# Replacements in an antibody Fv modelled against a Streptomyces WXG100 protein

The binder covered a helical surface of a WXG100 family type VII secretion target from Streptomyces, where acidic and basic side chains lay among a few aliphatic ones.

Target sequence, possibly a single domain of the protein: MARRQREQADIEGMKASLLRLENVLGRTRQVTTSMRDQANTLGADWTGAAAGDFNAALNAWLDDCATVERQLEIVTERLRKSTGEHARALTGTGDGAGGPTEGKRTG

Starting antibody Fv: VH: EVQLVESGGGLVKPGGSLKLSCAASGFTFSEYAMSWVRQSPEKRLEWVAEVRSDGSRTYYPDTLTGRFTISRDNAKNTLYLEMTSLRSEDTAMYYCASTAPDTDYWGQGTLVTVSA VL: DIVMTQSPSSLAVSVGEKVTMSCRSSQSLQDLFSPKYNLAWFQQKPGQSPKMLIYWASTRYSGVPDRFTGSGSGTDFTLTISSVQAEDLAVYYCKQYLRLITFGGGTKLEIK

Structure prediction before any mutation:
């Protein structure tokens, strides 16, 4: 009973963390999309060496943002998988503790 | 046992379209991000598409954006790749594969040949 | 795109010899959240799908023999086979997953 309650609370905490990560990912994408759109608008009529330097710096920054987004995605997907594994273990599927009433088994 | 089985490959003329499928079994498909990876006749490997485990995000290399569309149906445990405006350089073996850095699920591939 | 360059393109060695092959990236592959590198090594035997040997630059995938060792940092990475076996005949690819995914051109290992 105490172990089951602790495991359920862990799953609820993992789900809450997933929602927060999804919000961060969504906001990050909104910012990078907006910045790309603004850069394209600016670059359409602005030329010369200074415009070239600005575009190079902005594209490097956007690449860094894409790297952050990718790395957060990896963490989010790993947490999603772990949350599903814990939830299945709580219901008695997979490699749950020996002796409880049989739930589903996965191969 | 984990299995990924690709299908839908074949011969198609340049400018044509093709939709590949990958049937997954032996693991909880809806928890895994999935990719398509192709291998040219020269044995070069190229990642061509990725979809998040819940289907909510897709990723492509810039050179293929707009021609290829990855999708998944988690109720059917199936991954898809829709390819349009095919060119001879798209001729390759197309593999269905898992994406996560610590996971190594691959199918045996389906051959796509683009030739007049 | 992050360009991955492998060398040599091919080599041939005798059973029991040590083999070292190189993978270089056009940018550092250091992970943002850990002291790891977003680099994997794959082995592809004739007629088979690729199989993962190493991920995070130096972590062996499950079931991979100890003779396979990944090392390196930043932009320079090495796969080492300490004592080559006949079954190691394959093409070896590196892959980066820091931003999108790109593969190296491969190193073909032949056994004399």
């Amino acid at each position: 009973m105490a172990r089951r309650q602790r495991e359920q609370a862990d799953i609820e905490g993992m789900k809450a963390s997933l929602l927060r990560l999804e919000n961060v990912l969504g906001r990050t994408r909104q910012v990078t999309t907006s910045m790309r759109d603004q850069a394209n608008t600016l670059g359409a009529d602005w030329t010369g060496a200074a415009a070239g330097d600005f575009n190079a710096a902005l594209n490097a920054w956007l690449d860094d943002c894409a790297t952050v987004e990718r790395q957060l995605e990896i963490v989010t997907e790993r947490l999603r998988k772990s949350t599903g594994e814990h939830a299945r273990a709580l219901t008695g599927t997979g490699d749950g503790a020996g002796g409880p009433t049989e739930g589903k088994r996965t191969g | 046992e984990v299995q990924l089985v690709e299908s839908g490959g074949g011969l198609v003329k340049p400018g044509g379209s093709l939709k590949l499928s990958c049937a997954a079994s032996g693991f909880t498909f809806s928890e895994y991000a999935m990719s398509w990876v192709r291998q040219s006749p020269e044995k070069r490997l190229e990642w061509v598409a990725e979809v998040r485990s819940d289907g909510s995000r897709t990723y492509y290399p810039d050179t293929l954006t707009g021609r290829f569309t990855i999708s998944r149906d988690n109720a059917k445990n199936t991954l898809y790749l829709e390819m349009t405006s095919l060119r001879s350089e798209d001729t390759a073996m197309y593999y269905c594969a898992s994406t996560a850095p610590d996971t190594d699920y691959w199918g045996q591939g389906t051959l796509v040949t683009v030739s007049a | 795109d992050i360009v991955m360059t492998q060398s040599p393109s091919s080599l041939a060695v005798s059973v029991g010899e040590k083999v070292t092959m190189s993978c270089r990236s056009s940018q550092s592959l250091q992970d943002l959240f850990s002291p790891k590198y977003n680099l994997a090594w794959f082995q592809q035997k004739p007629g088979q799908s690729p199989k993962m040997l190493i991920y995070w630059a130096s972590t062996r995938y499950s079931g991979v023999p100890d003779r396979f060792t990944g090392s390196g940092s930043g932009t320079d990475f090495t796969l080492t086979i300490s004592s080559v076996q006949a079954e190691d005949l394959a093409v070896y690819y590196c892959k980066q997953y820091l931003r999108l995914i790109t593969f190296g051109g491969g190193t073909k290992l032949e056994i004399k």

All structures and outcomes described here were computed, and none was measured. Residues prefixed H: or L: belong to the binder's heavy or light chain, and unprefixed residues to the target. Numbering is sequential along each chain and follows no antibody convention. Each mutant was compared with the parent sequence, meaning the best design up to that point.

## The heavy-chain loops along the target helix

H:E50W, in CDR-H2, was computed to be unfavorable. H:Glu50 had formed a salt bridge with Arg70, whereas the tryptophan mutant could not be placed on the target with confidence. Losing the charge pair, adding a bulky ring, or both may have been responsible.

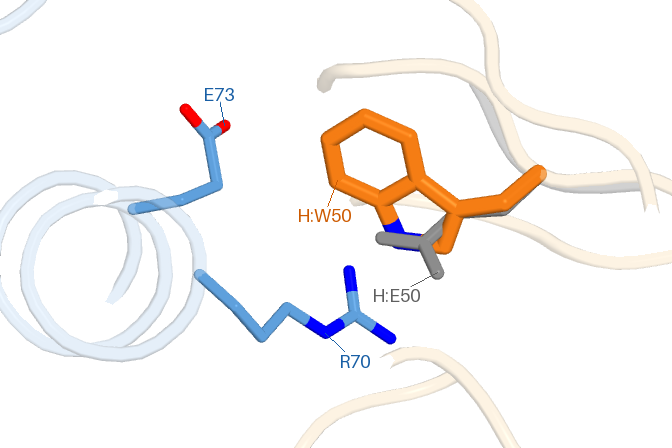
H:E50W near Arg70 and Glu73, overlaid on the parent's pose, with the old side chain gray, the new one orange and target residues blue, as in all close-ups. In every panel, a dashed line is a polar contact in that particular model; some don't hold up in repeat predictions, and the text doesn't count them.

The predicted effect of H:P101R, in CDR-H3, was negative. The proline had rested against Ile74, and no reliable pose emerged with arginine. A long, charged side chain was probably a poor substitute for a compact ring on this hydrophobic spot.

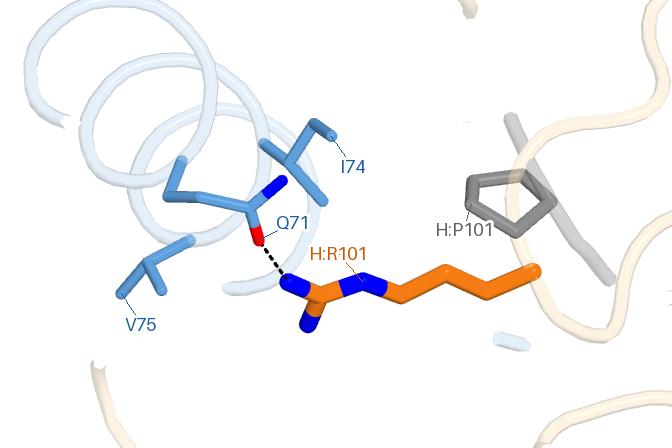
H:P101R with Gln71, Ile74 and Val75.

H:R52H, in CDR-H2, gave a poorer predicted binder. H:Arg52 had made salt bridges with Glu22, Glu73 and Glu77, while the mutant's placement was uncertain. Histidine, shorter and mostly neutral, presumably could not serve this acidic cluster in the same way.

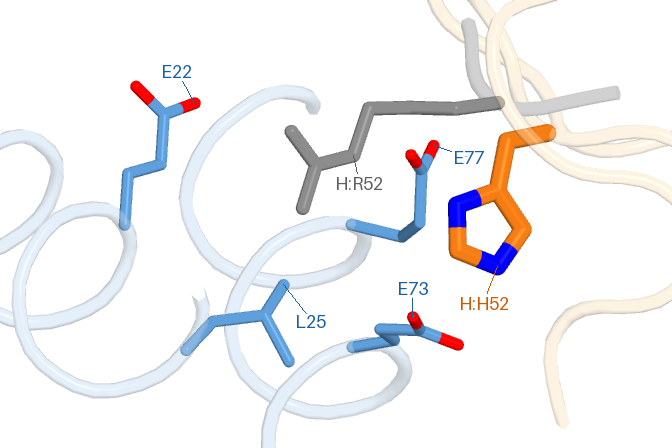
H:R52H with Glu22, Leu25, Glu73 and Glu77.

H:D54W, in the same loop, was computed to be favorable and became part of the parent sequence. The aspartate's salt bridge with Arg80 gave way to an indole that hydrogen-bonded to Glu22 and packed against Glu22, Leu25 and Arg80. Covering this broader surface may have outweighed the lost charge pair.

The pose also shifted. H:Tyr59 settled against Arg70, and L:Arg99 gained a salt bridge with Asp64. H:Arg52 lost its salt bridges with Glu22 and Glu73 and approached the like-charged Arg70, while H:Ser53 lost its hydrogen bond to Arg80.

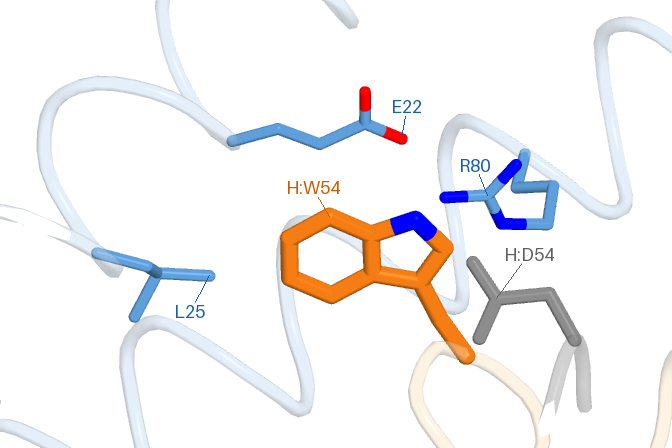
H:D54W with Glu22, Leu25 and Arg80.

## CDR-L3 and the heavy-chain contacts farther along the helix

L:R99L, in CDR-L3, was expected to hurt binding. The arginine had paired with Asp64 and lain against Thr67, but leucine only grazed Thr67. This acidic end of the site appeared to suit a long, basic side chain.

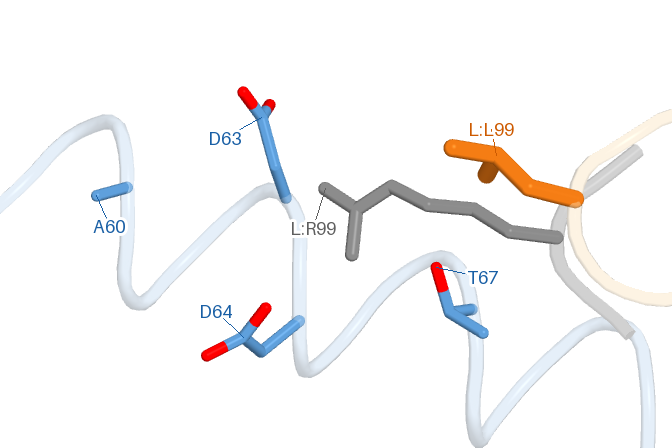
L:R99L with Ala60, Asp63, Asp64 and Thr67.

The predicted effect of H:Y32I, in CDR-H1, was neutral, so the tyrosine stayed. Isoleucine preserved the packing against Lys81 but not the hydrogen bond to it. The pose moved, and H:Ser53 regained its hydrogen bond to Arg80, which may have offset the loss.

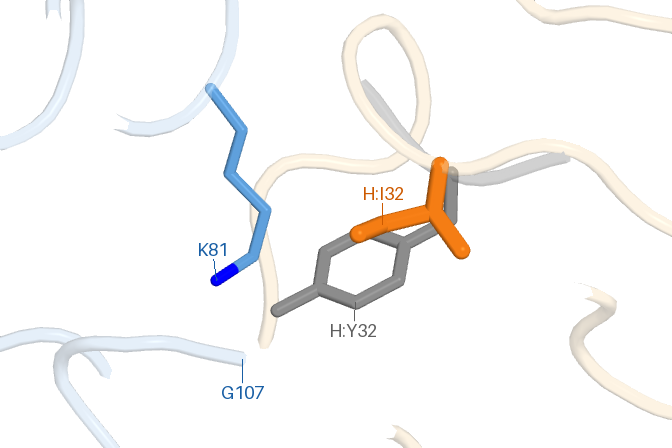
H:Y32I with Lys81 and Gly107.

L:L98P, in CDR-L3, was computed to be unfavorable. The backbone of L:Leu98 had hydrogen-bonded to Gln71, with which proline made only glancing contact. In the shifted pose, L:Tyr97 gained packing on Ile74 but lost its own backbone bond to Gln71, and L:Arg99 parted from Asp64. Proline restricts the backbone and lacks an amide hydrogen, so it probably disturbed the loop's hold on Gln71.

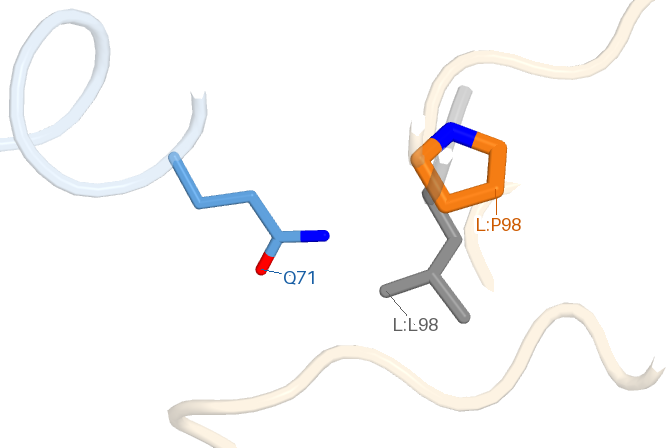
L:L98P with Gln71.

The H:R52F mutant was a poorer predicted binder. In the parent sequence, H:Arg52 packed on Ile74 and formed a salt bridge with Glu77, although it lay close to Arg70. Phenylalanine removed that like-charge approach and packed against Arg70, Glu73, Ile74 and Glu77, but gave up the salt bridge. H:Tyr59 also lost a hydrogen bond to Glu73, while L:Tyr97 gained a backbone bond to Arg70. Together with the histidine result, this suggested that positive charge mattered more here than added packing.

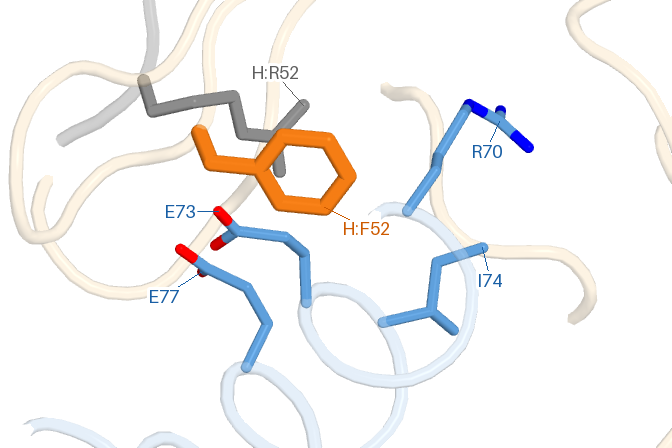
H:R52F with Arg70, Glu73, Ile74 and Glu77.

H:T28I, in CDR-H1, was computed to make little difference and was not kept. Threonine had only brushed Arg88, and isoleucine packed against it. A nonpolar contact at the rim of the site was apparently worth little.

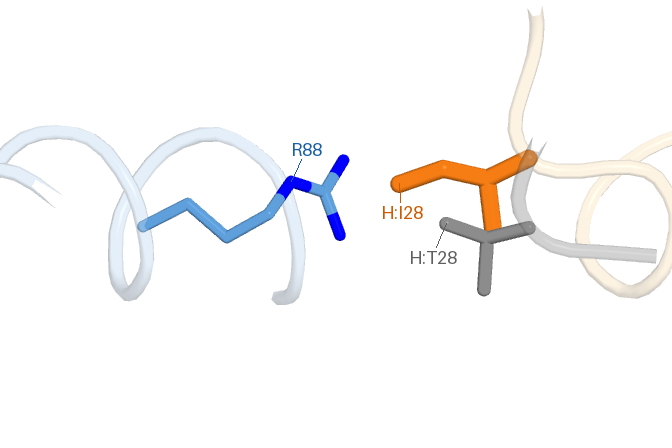
H:T28I with Arg88.

## The heavy chain opposite Arg29, Arg70 and Glu77

The predicted effect of H:Y59L, in CDR-H2, was strongly negative. The tyrosine had packed on Arg70 and Glu73 and hydrogen-bonded to Glu73, whereas the mutant yielded no dependable pose. Leucine offered neither a flat ring nor a polar group, and either omission could have mattered.

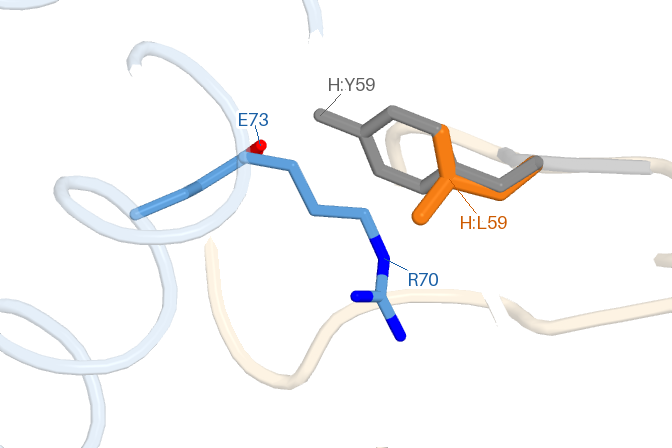
H:Y59L near Arg70 and Glu73, overlaid on the parent's pose.

H:Y59R was also computed to be highly unfavorable, and the complex could not be modelled with confidence. Arginine might in principle have paired with Glu73, but it would have replaced the ring against Arg70 with a like charge, a plausible source of the penalty.

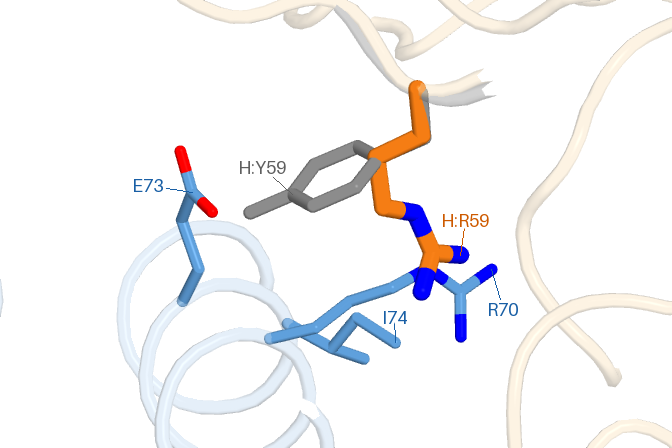
H:Y59R near Arg70, Glu73 and Ile74, overlaid on the parent's pose.

H:A33R, in CDR-H1, produced a much poorer predicted binder. H:Ala33 had hydrogen-bonded to Glu77 through its backbone, and the mutant had no trustworthy pose. Despite the attractive charge of Glu77, so close an approach may have left no room for arginine.

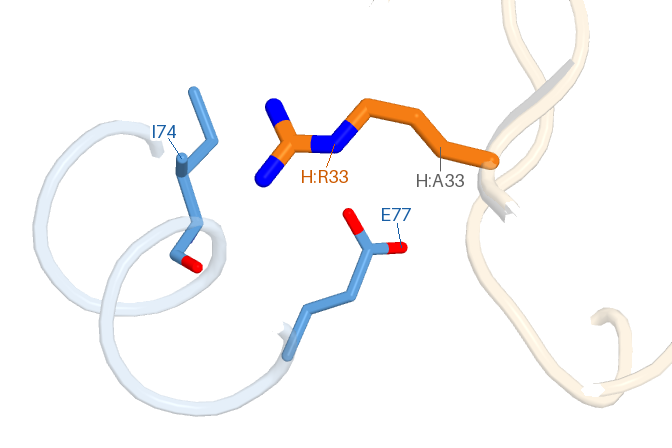
H:A33R near Ile74 and Glu77, overlaid on the parent's pose.

H:R57Q, in CDR-H2, was expected neither to help nor to hurt, and the parent sequence was retained. H:Arg57 had packed against the like-charged Arg29 while forming a salt bridge with Glu69. Glutamine kept the packing but lost both the repulsion and the salt bridge, changes that may have cancelled.

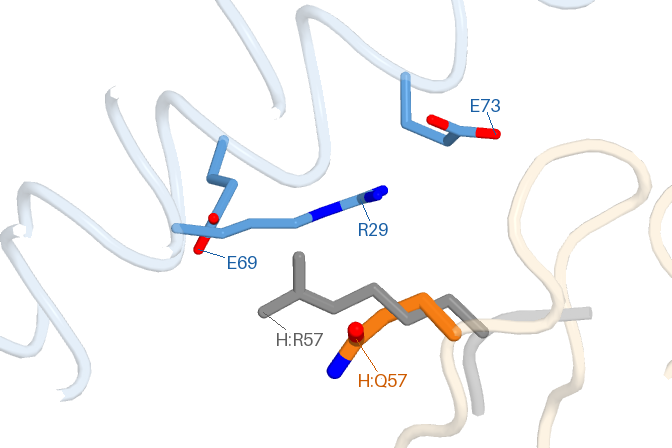
H:R57Q with Arg29, Glu69 and Glu73.

H:D102H, in CDR-H3, was computed to be strongly unfavorable. The mutant could not be confidently positioned, yet H:Asp102 had no persistent target contact in the parent sequence, although it had paired with Arg78 in the starting design. The parent's contacts did not explain this result.

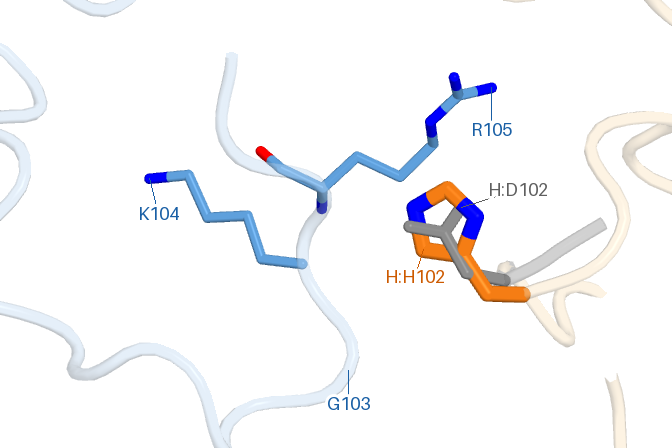
H:D102H with Gly103, Lys104 and Arg105, overlaid on the parent's pose.

## CDR-H2 between Arg29 and Glu73

H:Y59N was expected to hurt binding. Asparagine hydrogen-bonded to Arg29 and Glu73 but lacked the tyrosine's packing on Arg70 and Glu73. Elsewhere, H:Glu50 came near the like-charged Glu73, L:Tyr97 lost its backbone bond to Gln71, and L:Arg99 lost its salt bridge with Asp64. New packing of H:Pro101 on Ile74 and L:Leu98 on Thr67 accompanied these losses. Hydrogen bonding without a ring seemed insufficient at this position.

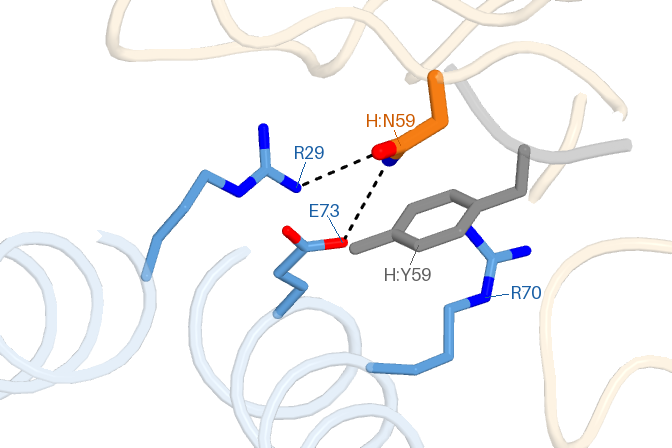
H:Y59N with Arg29, Arg70 and Glu73.

The predicted effect of H:R57S was positive, and the replacement joined H:D54W in the parent sequence. Serine gave up the arginine's salt bridge with Glu69 and its like-charge contact with Arg29, and instead hydrogen-bonded to Arg29 and Glu73. As the pose shifted, H:Tyr59 and the backbone of H:Thr58 also bonded to Arg29, and H:Ser53 bonded to Arg80, while H:Trp54 left Leu25. Because glutamine had removed the same charge without benefit, the gain probably came from the small hydroxyl side chain and the network it allowed.

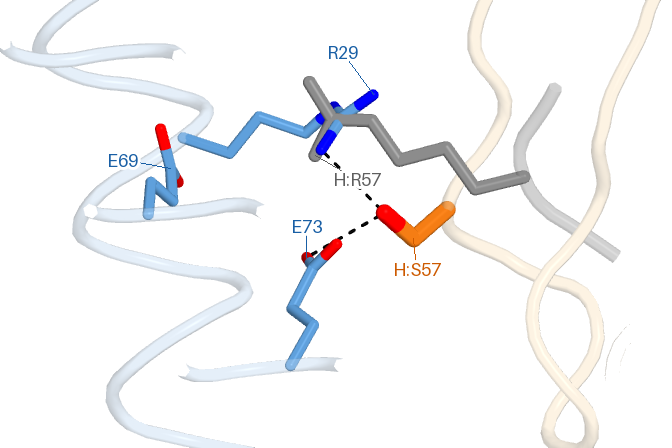
H:R57S with Arg29, Glu69 and Glu73.

H:Y59H gave a better predicted binder and was carried forward. Histidine retained the packing on Arg70 and the hydrogen bond to Glu73, while giving up the tyrosine's contacts with Arg29 and its packing on Glu73. H:Arg52 gained packing on Glu77, and L:Arg99 gained a hydrogen bond to the backbone of Asp63. Unlike leucine, arginine and asparagine, histidine kept an aromatic ring able to hydrogen-bond. Its advantage over tyrosine was less clear, and may have reflected a better fit of the smaller ring in the pose adopted with H:Ser57.

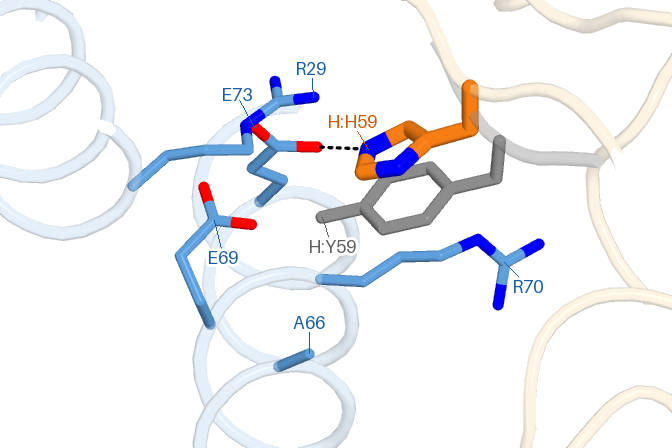
H:Y59H with Arg29, Ala66, Glu69, Arg70 and Glu73.

H:S57E was computed to be highly unfavorable. In place of the serine's hydrogen bonds to Arg29 and Glu73, glutamate formed a salt bridge with Arg29 and bonded to the backbone of Gly26, but lay close to Glu73. H:Glu50 also approached Glu73. The contacts of H:Arg52 and L:Arg99 gained with H:Y59H were lost, as was the packing of H:His59 on Arg70. Crowding of negative charge around Glu73 probably outweighed the new salt bridge.

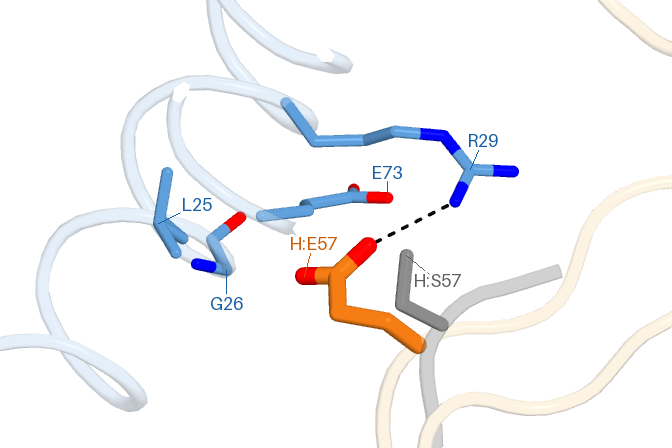
H:S57E with Leu25, Gly26, Arg29 and Glu73.

## The resulting complex and the target's preferences

The best design carried H:D54W, H:R57S and H:Y59H, all in CDR-H2. It was a far better predicted binder than the starting Fv, and its modelled interface was moderately confident.

Its sequence: VH: EVQLVESGGGLVKPGGSLKLSCAASGFTFSEYAMSWVRQSPEKRLEWVAEVRSWGSSTHYPDTLTGRFTISRDNAKNTLYLEMTSLRSEDTAMYYCASTAPDTDYWGQGTLVTVSA VL: DIVMTQSPSSLAVSVGEKVTMSCRSSQSLQDLFSPKYNLAWFQQKPGQSPKMLIYWASTRYSGVPDRFTGSGSGTDFTLTISSVQAEDLAVYYCKQYLRLITFGGGTKLEIK

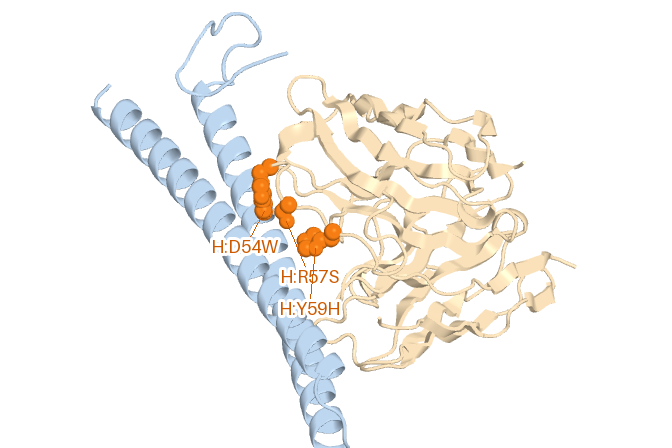
The whole final complex, with the target pale blue, the binder pale orange and side chains that differ from the start shown as orange spheres.

The predictions favored an interface centered on CDR-H2. At H:54 they preferred a large aromatic side chain, which in the best design lay across Glu22, Glu73, Thr76, Glu77 and Arg80. At H:57 they preferred a small, neutral hydroxyl bridging Arg29 and Glu73, since either charge placed there met a like charge on the target. At H:59 they favored a hydrogen-bonding ring against Arg70 and Glu73, with histidine ahead of tyrosine.

They also favored keeping the charge pairs of H:Glu50 with Arg70, H:Arg52 with Glu77 and L:Arg99 with Asp64, along with the CDR-L3 backbone bonds to Gln71. Compact residues were preferred to arginine at H:33 and H:101, and aspartate to histidine at H:102, the last for no evident reason. L:Leu32 and L:Phe33 supplied untested packing around Val68, Gln71, Leu72 and Val75, while H:28 and H:32 tolerated isoleucine without gain.

The predictions argued against trading those salt bridges for nonpolar bulk, placing proline at L:98 or removing the ring at H:59. On this closely mixed surface, they also discouraged adding a charge to reach one partner when a like charge lay beside it.